Q: The target is Holliday junction resolvase, an enzyme that cuts four-way DNA junctions. Its sequence is: MSRQKAKGTAFETQTVRYFRDRIDDPEGMIHREALHGTKDEGDIKGLYIGGRSVVLECKAHRRFALADWLEQAHQEAANAGADYGMVVFKRPGAGEKSMGDQYVLMDLNTLARLAGAVEGDGDE

The starting design is a 93-residue minibinder: MEEKLSKEEMIKILKELIKEVQERIFEISGETPEELKKEYLKSNPFGVPKKGMDKEILKLKKNYEEIKKRKSKSINKQLLFTLYKLLEEVEKE

Modelled complex:
């Protein structure tokens, strides 16, 4: 196992624990998703915001690839049939003791939908 | 050719779904609809669309088929509060 993969797995586990500690989840349904088959459906599933499903992609890399990461998260949400795809990524210089300080990446459209904006109707 | 739900149809679906989710939360936690409404009035729920509410209602109904399998009062409450907000918006129309 590469050191980079071990860091990614640890970050995913820490993220799941962060949510489980704060959201009542007695069945453990917020969980790391095991990859199987040819479609990636995100690293973490079982999260809902206002009844809308969320999948998370976790990135523990030092260099940011925000556009690629966001595109990946959107594709994984589509693969999973989830309403939203978002990225949880490691804040440079932040320790693991403050998981709540890690970054979340979403596009502006996703944030607007969470805030109650209508989707863009009237597009071609 | 696209079928849209009338205001009356949306209200009927919302009220039926709200009742199901209220009953589920009571099974999980014993919280009554009156207590849940008081909690909602103090809450700041996530927004709902002002257009295409019929599509949103149907999506939430579909999501409930998975959410009802969960014993999480918080996840079920978040769904319930979104439905409350949708009912308010539909009734304003």
């Amino acid at each position: 196992m590469s050191r980079q993969k071990a860091k990614g797995t640890a970050f995913e586990t820490q993220t799941v624990r962060y949510f489980r500690d704060r959201i009542d989840d007695p069945e453990g349904m917020i969980h790391r998703e095991a990859l199987h088959g040819t479609k990636d459906e995100g690293d973490i599933k079982g999260l809902y915001i206002g009844g809308r499903s969320v999948v998370l992609e976790c990135k523990a890399h030092r260099r940011f690839a925000l556009a690629d990461w966001l595109e990946q998260a959107h594709q994984e949400a589509a693969n999973a049939g989830a309403d939203y795809g978002m990225v949880v990524f490691k804040r440079p210089g932040a320790g693991e003791k403050s998981m709540g300080d890690q970054y979340v990446l979403m596009d502006l459209n996703t944030l607007a939908r969470l805030a109650g904006a209508v989707e863009g109707d009237g597009d071609e | 050719m696209e079928e849209k739900l009338s205001k009356e149809e949306m209200i009927k679906i919302l009220k039926e779904l709200i009742k199901e989710v209220q009953e589920r939360i009571f099974e999980i936690s014993g919280e009554t609809p009156e207590e849940l409404k008081k909690e909602y009035l103090k809450s700041n729920p996530f927004g709902v669309p002002k257009k295409g509410m019929d599509k949103e209602i149907l999506k939430l109904k579909k999501n409930y088929e998975e959410i009802k399998k969960r014993k999480s009062k918080s996840i079920n409450k978040q769904l319930l509060f979104t439905l409350y907000k949708l009912l308010e918006e539909v009734e304003k129309e």

Where does it sit on the target?

A: The site includes the target's Y48 to S53 segment, which turns at G50 and G51, and a partly acidic patch from I23 to M29. The loop around D83 and the C-terminal tail also take part. All structures and outcomes here are computed predictions, not measurements.

Q: Trial 1 is K37Y+R70Y+S72V. What do these binder positions do?

A: K37, in helix 2, has no lasting target contact. In a loop, R70 forms a salt bridge with target D25, touches M29 and hydrogen-bonds to the G46 backbone, while S72 hydrogen-bonds to target D24. Predicted affinity rises sharply, and this becomes the parent sequence. Y37 stays clear, Y70 rests on target M29, and V72 meets target I23, D25 and M29. Binder I75 also gains target I23 and M29. A hydrophobic cluster probably outweighs the lost polar bonds, though no single change is isolated.

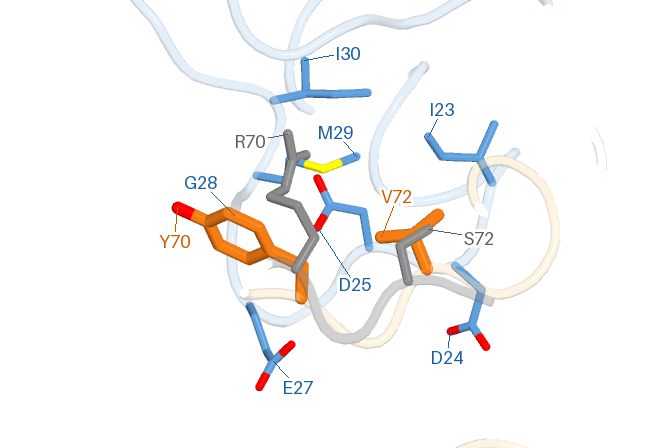
R70Y+S72V near target I23, D24, D25 and M29, with old side chains gray, new ones orange and target residues blue. Here and below, any dashes link polar atoms that lie close in one sampled model; some don't hold up in repeat predictions, and the text doesn't count them.

Q: What about E56T+L60K in trial 2?

A: In helix 3, E56 pairs with target R52 and L60 lies against target G51. Predicted affinity is far lower, and the binder cannot be placed reliably. Losing a salt bridge while bringing a positive charge near R52 may be responsible.

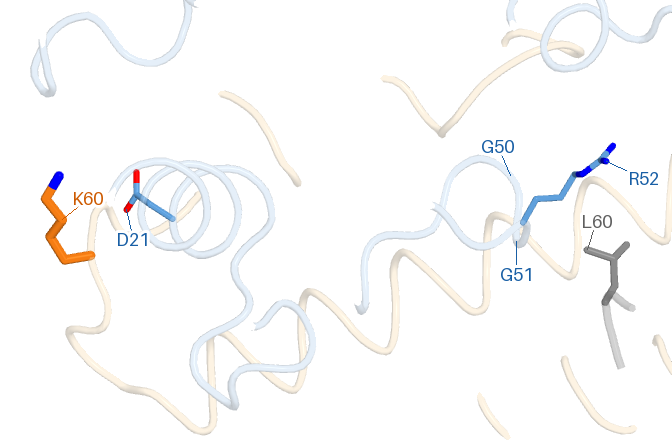
L60K laid onto the parent's pose, near target G50, G51 and R52.

Q: How does trial 3, I67M+Q78N, fare?

A: I67 in helix 3 contacts target Y48, and Q78 in helix 4 hydrogen-bonds to the target's G50 backbone. The pair is computed to be strongly unfavorable. M67 still meets Y48, but N78 only grazes G50, suggesting that asparagine, one carbon shorter, cannot span the gap.

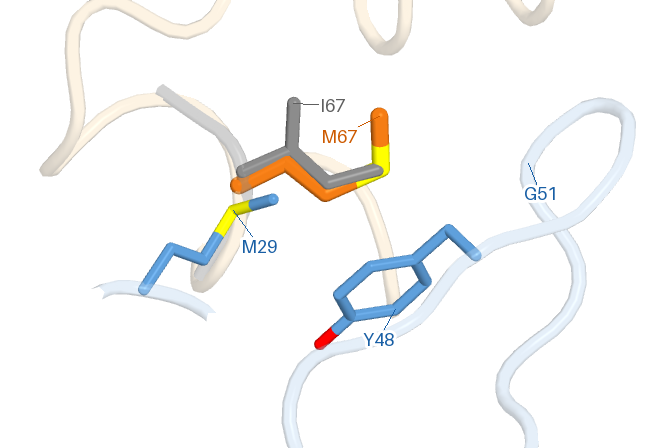
I67M beside target M29, Y48 and G51.

Q: Trial 4 puts two tyrosines in helix 3, N63Y+I67Y. What happens?

A: N63 hydrogen-bonds to target D83 and the G51 backbone, and both old residues touch target Y48. Predicted affinity falls steeply. No dependable binding arrangement emerges, perhaps because the rings crowd each other and displace the asparagine's bonds.

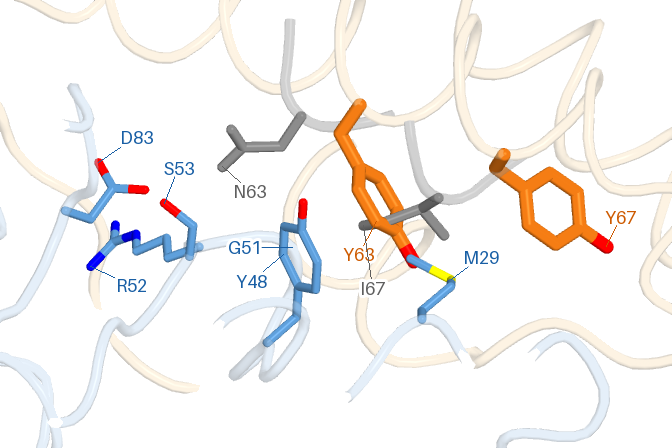
N63Y+I67Y with target Y48, G51 and D83.

Q: And trial 5, F46A+N63S+T82N?

A: Loop residue F46 rests on target I49, N63 links target G51 and D83, and T82 in helix 4 bonds to the target's G50 backbone. The predicted effect is negative. N82 keeps its bond, but A46 only skims target L114 to G116, and S63 holds Y48 and G51 while losing D83. Either shortened side chain could explain the cost.

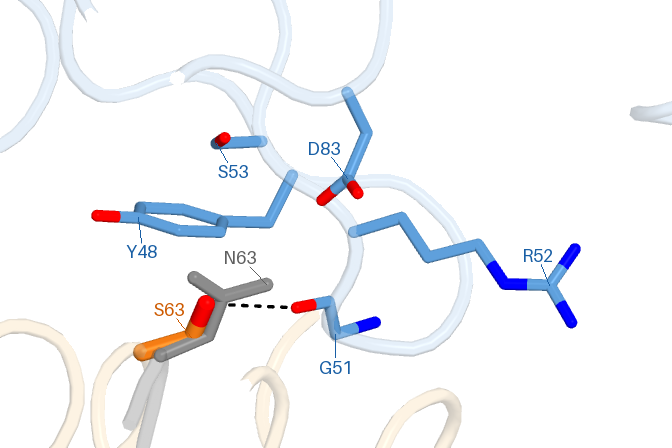
N63S among target Y48, G51 and D83.

Q: What does L36I+N63S+I67M do in trial 6?

A: L36, in helix 2, lacks a steady target partner. N63 and I67 share target Y48, with N63 also bonding to target G51 and D83. The combination is predicted to be highly deleterious. I36 gains nothing, M67 retains Y48, and S63 again misses D83. That missing bond and methionine's greater flexibility may both contribute.

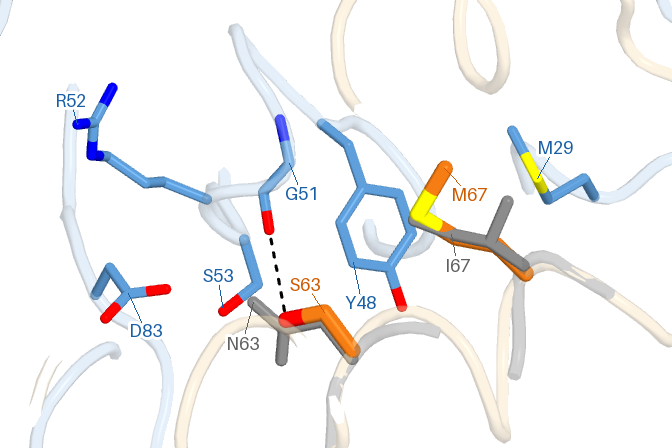
N63S+I67M near target Y48, G51 and D83.

Q: Trial 7 is K59A+Y70R+I75V. How does it compare?

A: K59 in helix 3 forms a salt bridge with target D83, Y70 covers target M29, and I75 in helix 4 touches target I23, M29 and Y48. Predicted affinity is much lower. A59 hardly reaches D83, R70 lies against target E27 and M29, V75 loses I23, and binder K71 loses its backbone bond to E27. The broken salt bridge is one plausible cause among several.

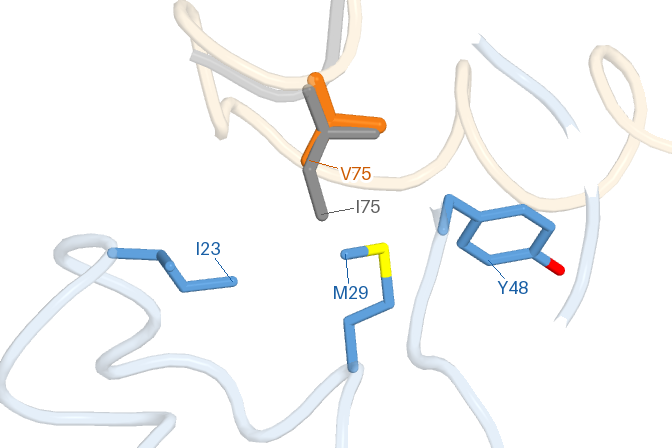
I75V beside target I23, M29 and Y48.

Q: What follows from G47L+E56L+V72Y in trial 8?

A: Loop residue G47 shares a backbone hydrogen bond with target L114, E56 pairs with target R52, and V72 nestles among target I23, D25 and M29. The predicted effect is strongly negative, with no trustworthy placement. Tyrosine may overfill valine's space, and leucine cannot hydrogen-bond to R52 through its side chain.

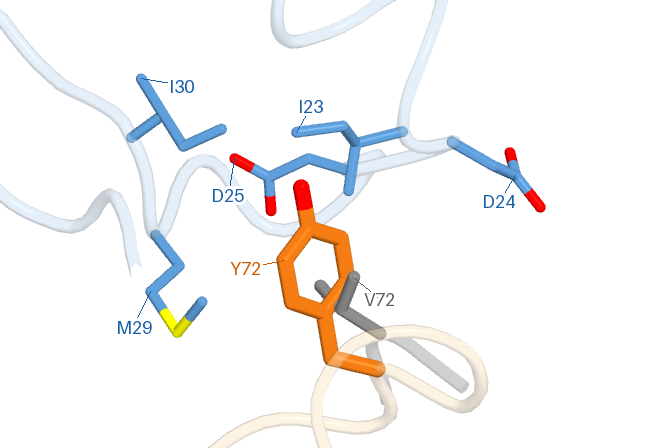
V72Y near target I23, D25 and M29.

Q: What about trial 9, E56Q+I75V?

A: E56 has its salt bridge to target R52, and I75 touches target I23, M29 and Y48. Predicted affinity is higher, so both changes join the parent sequence. Q56 hydrogen-bonds to R52, and V75 keeps M29 and Y48. Binder F46 trades target I49 for G116, P49 meets target G122, and K50 makes a backbone bond with target V118. The gain may come from these tail contacts, though how either change produces them is unclear.

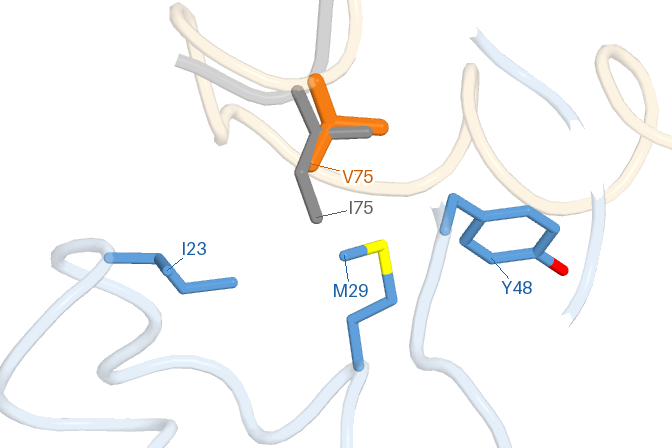
I75V with target I23, M29 and Y48.

Q: Trial 10 combines V48F+N63S+Q78N. What is predicted?

A: Binder V48, in a loop, brushes target R52 and G116 to V118. N63 bonds to target G51 and D83, and Q78 to target G50. Predicted affinity falls a long way, and the binder's position becomes uncertain. Shortening both hydrogen-bonding side chains probably hurts, although the added ring could too.

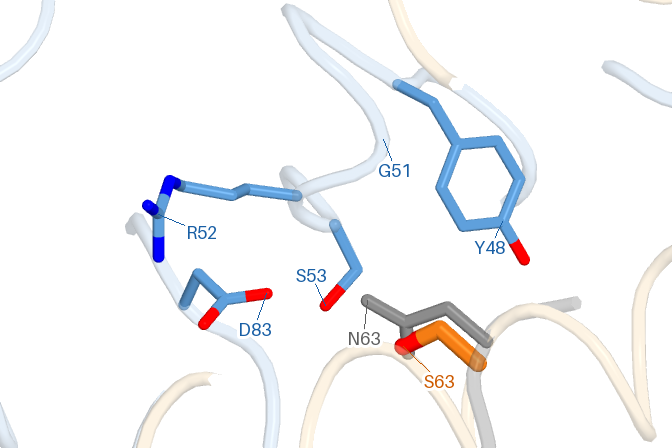
N63S overlaid on the parent's pose, with target Y48, G51 and D83.

Q: And G47L+K55H+Q56N, trial 11?

A: G47 lightly contacts target G116 and V118, K55 in helix 3 forms a salt bridge with target D123, and Q56 bonds to target R52. This set is computed to be very unfavorable. L47 meets G116, H55 touches target E124 without a salt bridge, and N56 keeps R52. Binder F46 moves to target I49 and G50, while the contacts of P49 with target G122 and K50 with the V118 backbone vanish. A looser hold on the tail seems a likely cause.

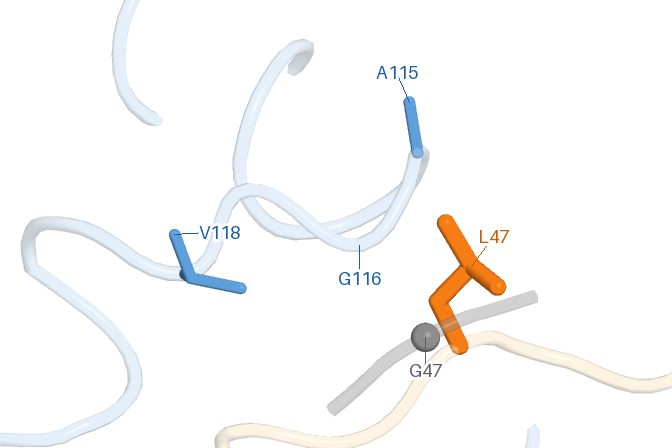
G47L beside target A115, G116 and V118.

Q: How does trial 12, F46H+V48R+K69E, turn out?

A: F46 lies on target G116, V48 skims target R52 and the tail, and K69 in helix 3 just reaches target E27. Predicted affinity is lower. H46 and E69 make only faint contact, R48 meets target V118, and binder E66 gains a bond to target Y48. However, binder K50 loses its V118 backbone bond and its salt bridge to target E119, which may outweigh those gains.

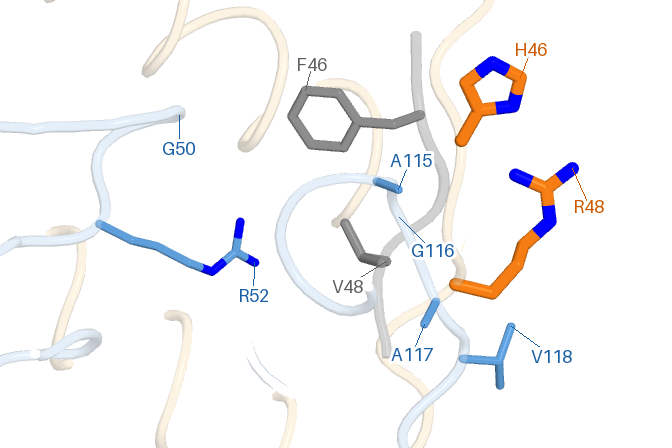
F46H+V48R near target R52, G116 and V118.

Q: Trial 13 applies I67M+Q78N to the current parent sequence. What happens here?

A: I67 still touches target Y48, and Q78 bonds to target G50. The pair is predicted to be severely deleterious. M67 adds contact with target G51, but N78 scarcely reaches G50, and tail contacts at target G116, V118 and G122 are lost. Glutamine's length again appears useful, though Q78N is not tested alone.

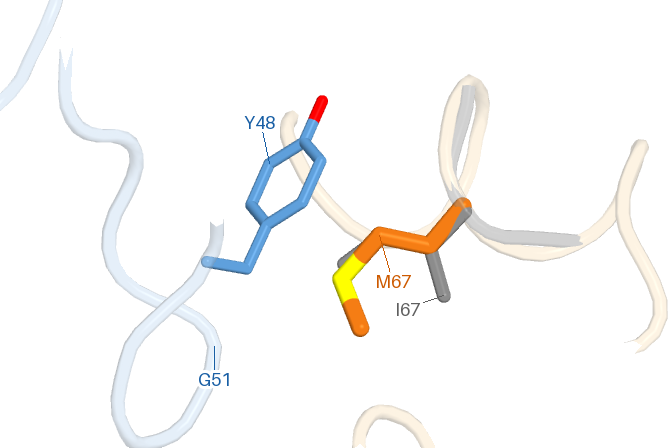
I67M against target Y48 and G51.

Q: What of N63S+I67M in trial 14?

A: Both old residues lean on target Y48, and N63 links target G51 and D83. Predicted affinity falls sharply, leaving no reliable structure to inspect. Together with trial 6, this suggests that the pair is harmful with or without L36I.

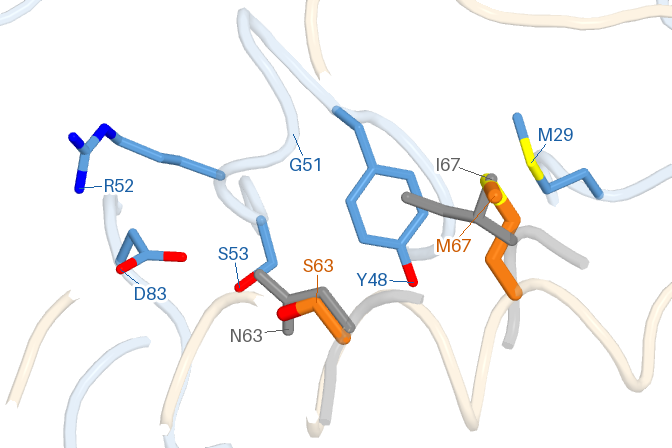
N63S+I67M laid onto the parent's pose, near target Y48, G51 and D83.

Q: Trial 15 is F46W+Y70E. What do these loop changes do?

A: F46 contacts target G116, and Y70 lies across target E27 and M29. The predicted effect is large and negative, and the binder finds no well-defined position. Glutamate may be repelled by the acidic patch, while tryptophan may be too bulky beside the tail.

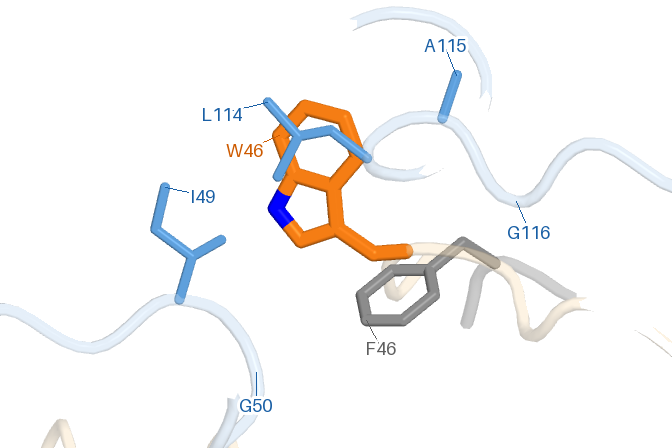
F46W among target I49, L114 and G116.

Q: And trial 16, K51Y+I67Y?

A: Loop residue K51 grazes target G120, G122 and D123, while I67 sits on target Y48. These changes are computed to be unfavorable. Y51 meets target E119, Y67 touches target M29 and Y48, and binder E66 bonds to Y48. Yet P49 loses target G122, and K50 its bonds to target V118 and E119, which may explain the decline. Since Y67 can be accommodated here, N63Y looks the more suspect change in trial 4.

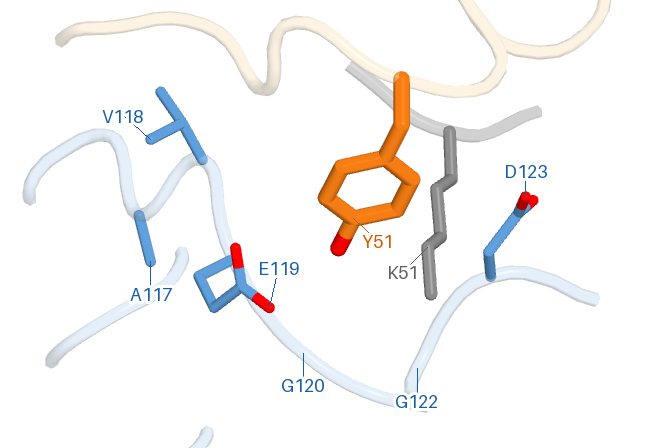
K51Y near target V118, E119 and D123.

Q: How about V75W+T82Y in trial 17?

A: In helix 4, V75 contacts target M29 and Y48, and T82 bonds to the target's G50 backbone. Predicted affinity is far lower. The complex is too uncertain to assign contacts, but two large rings could push this helix off the target.

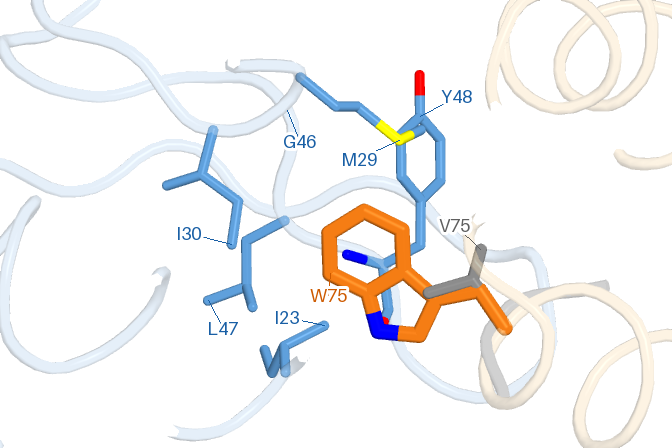
V75W beside target I23, M29 and Y48.

Q: Trial 18 makes P49F+K55E. What is the result?

A: P49 rests on target G122, and K55 pairs with target D123. The variant is predicted to be deleterious. F49 reaches target R113, A117 and E119, but E55 has no stable partner, and binder K50 loses its tail bonds. Charge repulsion and a rearranged loop are both plausible causes.

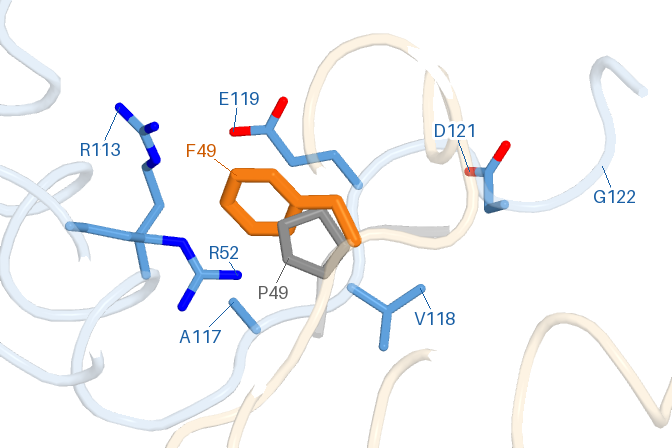
P49F with target R113, A117, E119 and G122.

Q: What does trial 19, N63D+I67V+Y70M, give?

A: N63 bonds to target G51 and D83, I67 touches target Y48, and Y70 covers target E27 and M29. Predicted affinity falls greatly, with no credible binding geometry. Aspartate lacks asparagine's hydrogen-bond donor and would face the like-charged D83, a likely problem, though the other changes may add to it.

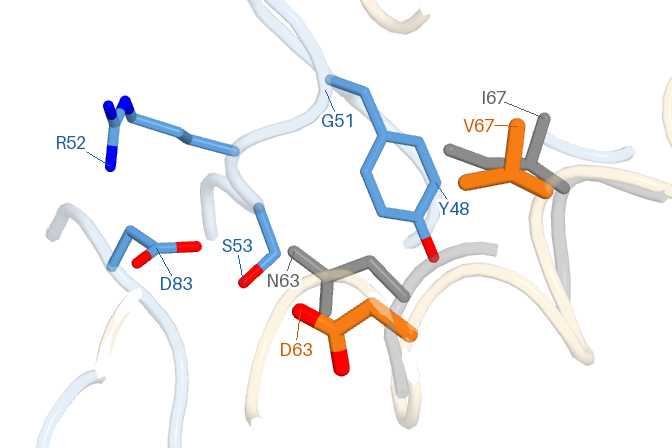
N63D+I67V overlaid on the parent's pose, with target Y48, G51 and D83.

Q: Which design is best overall?

A: It is the one from trial 9, carrying K37Y+E56Q+R70Y+S72V+I75V, with predicted affinity far higher than at the start. Its sequence is: MEEKLSKEEMIKILKELIKEVQERIFEISGETPEELYKEYLKSNPFGVPKKGMDKQILKLKKNYEEIKKYKVKSVNKQLLFTLYKLLEEVEKE

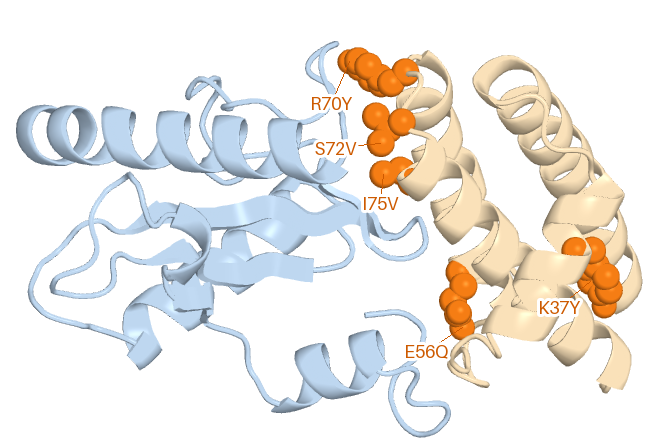
The whole final complex, with the target pale blue, the binder pale orange and side chains that differ from the start as orange spheres.

Q: What does this target want from a binder?

A: The predictions favor hydrogen-bond donors that reach the backbone of the target's glycine turn: binder Q78 and T82 to G50, and N63 to G51 as well as to target D83. Binder L60 and L79 provide nonpolar packing alongside. Over target I23, M29 and Y48, they favor compact branched side chains at binder 67, 72 and 75, with tyrosine at 70. They also favor binder K50, K55 and K59 facing target E119, D123 and D83, a polar Q56 at target R52, and a binder loop from 46 to 51 that follows the target's tail.

They disfavor shortening binder 63 or 78, methionine at 67, large rings at 63, 67, 72, 75 or 82, negative charges facing the target's acidic residues, and disturbing the loop along the tail. Every trial combines changes, so these single-position preferences remain inferences.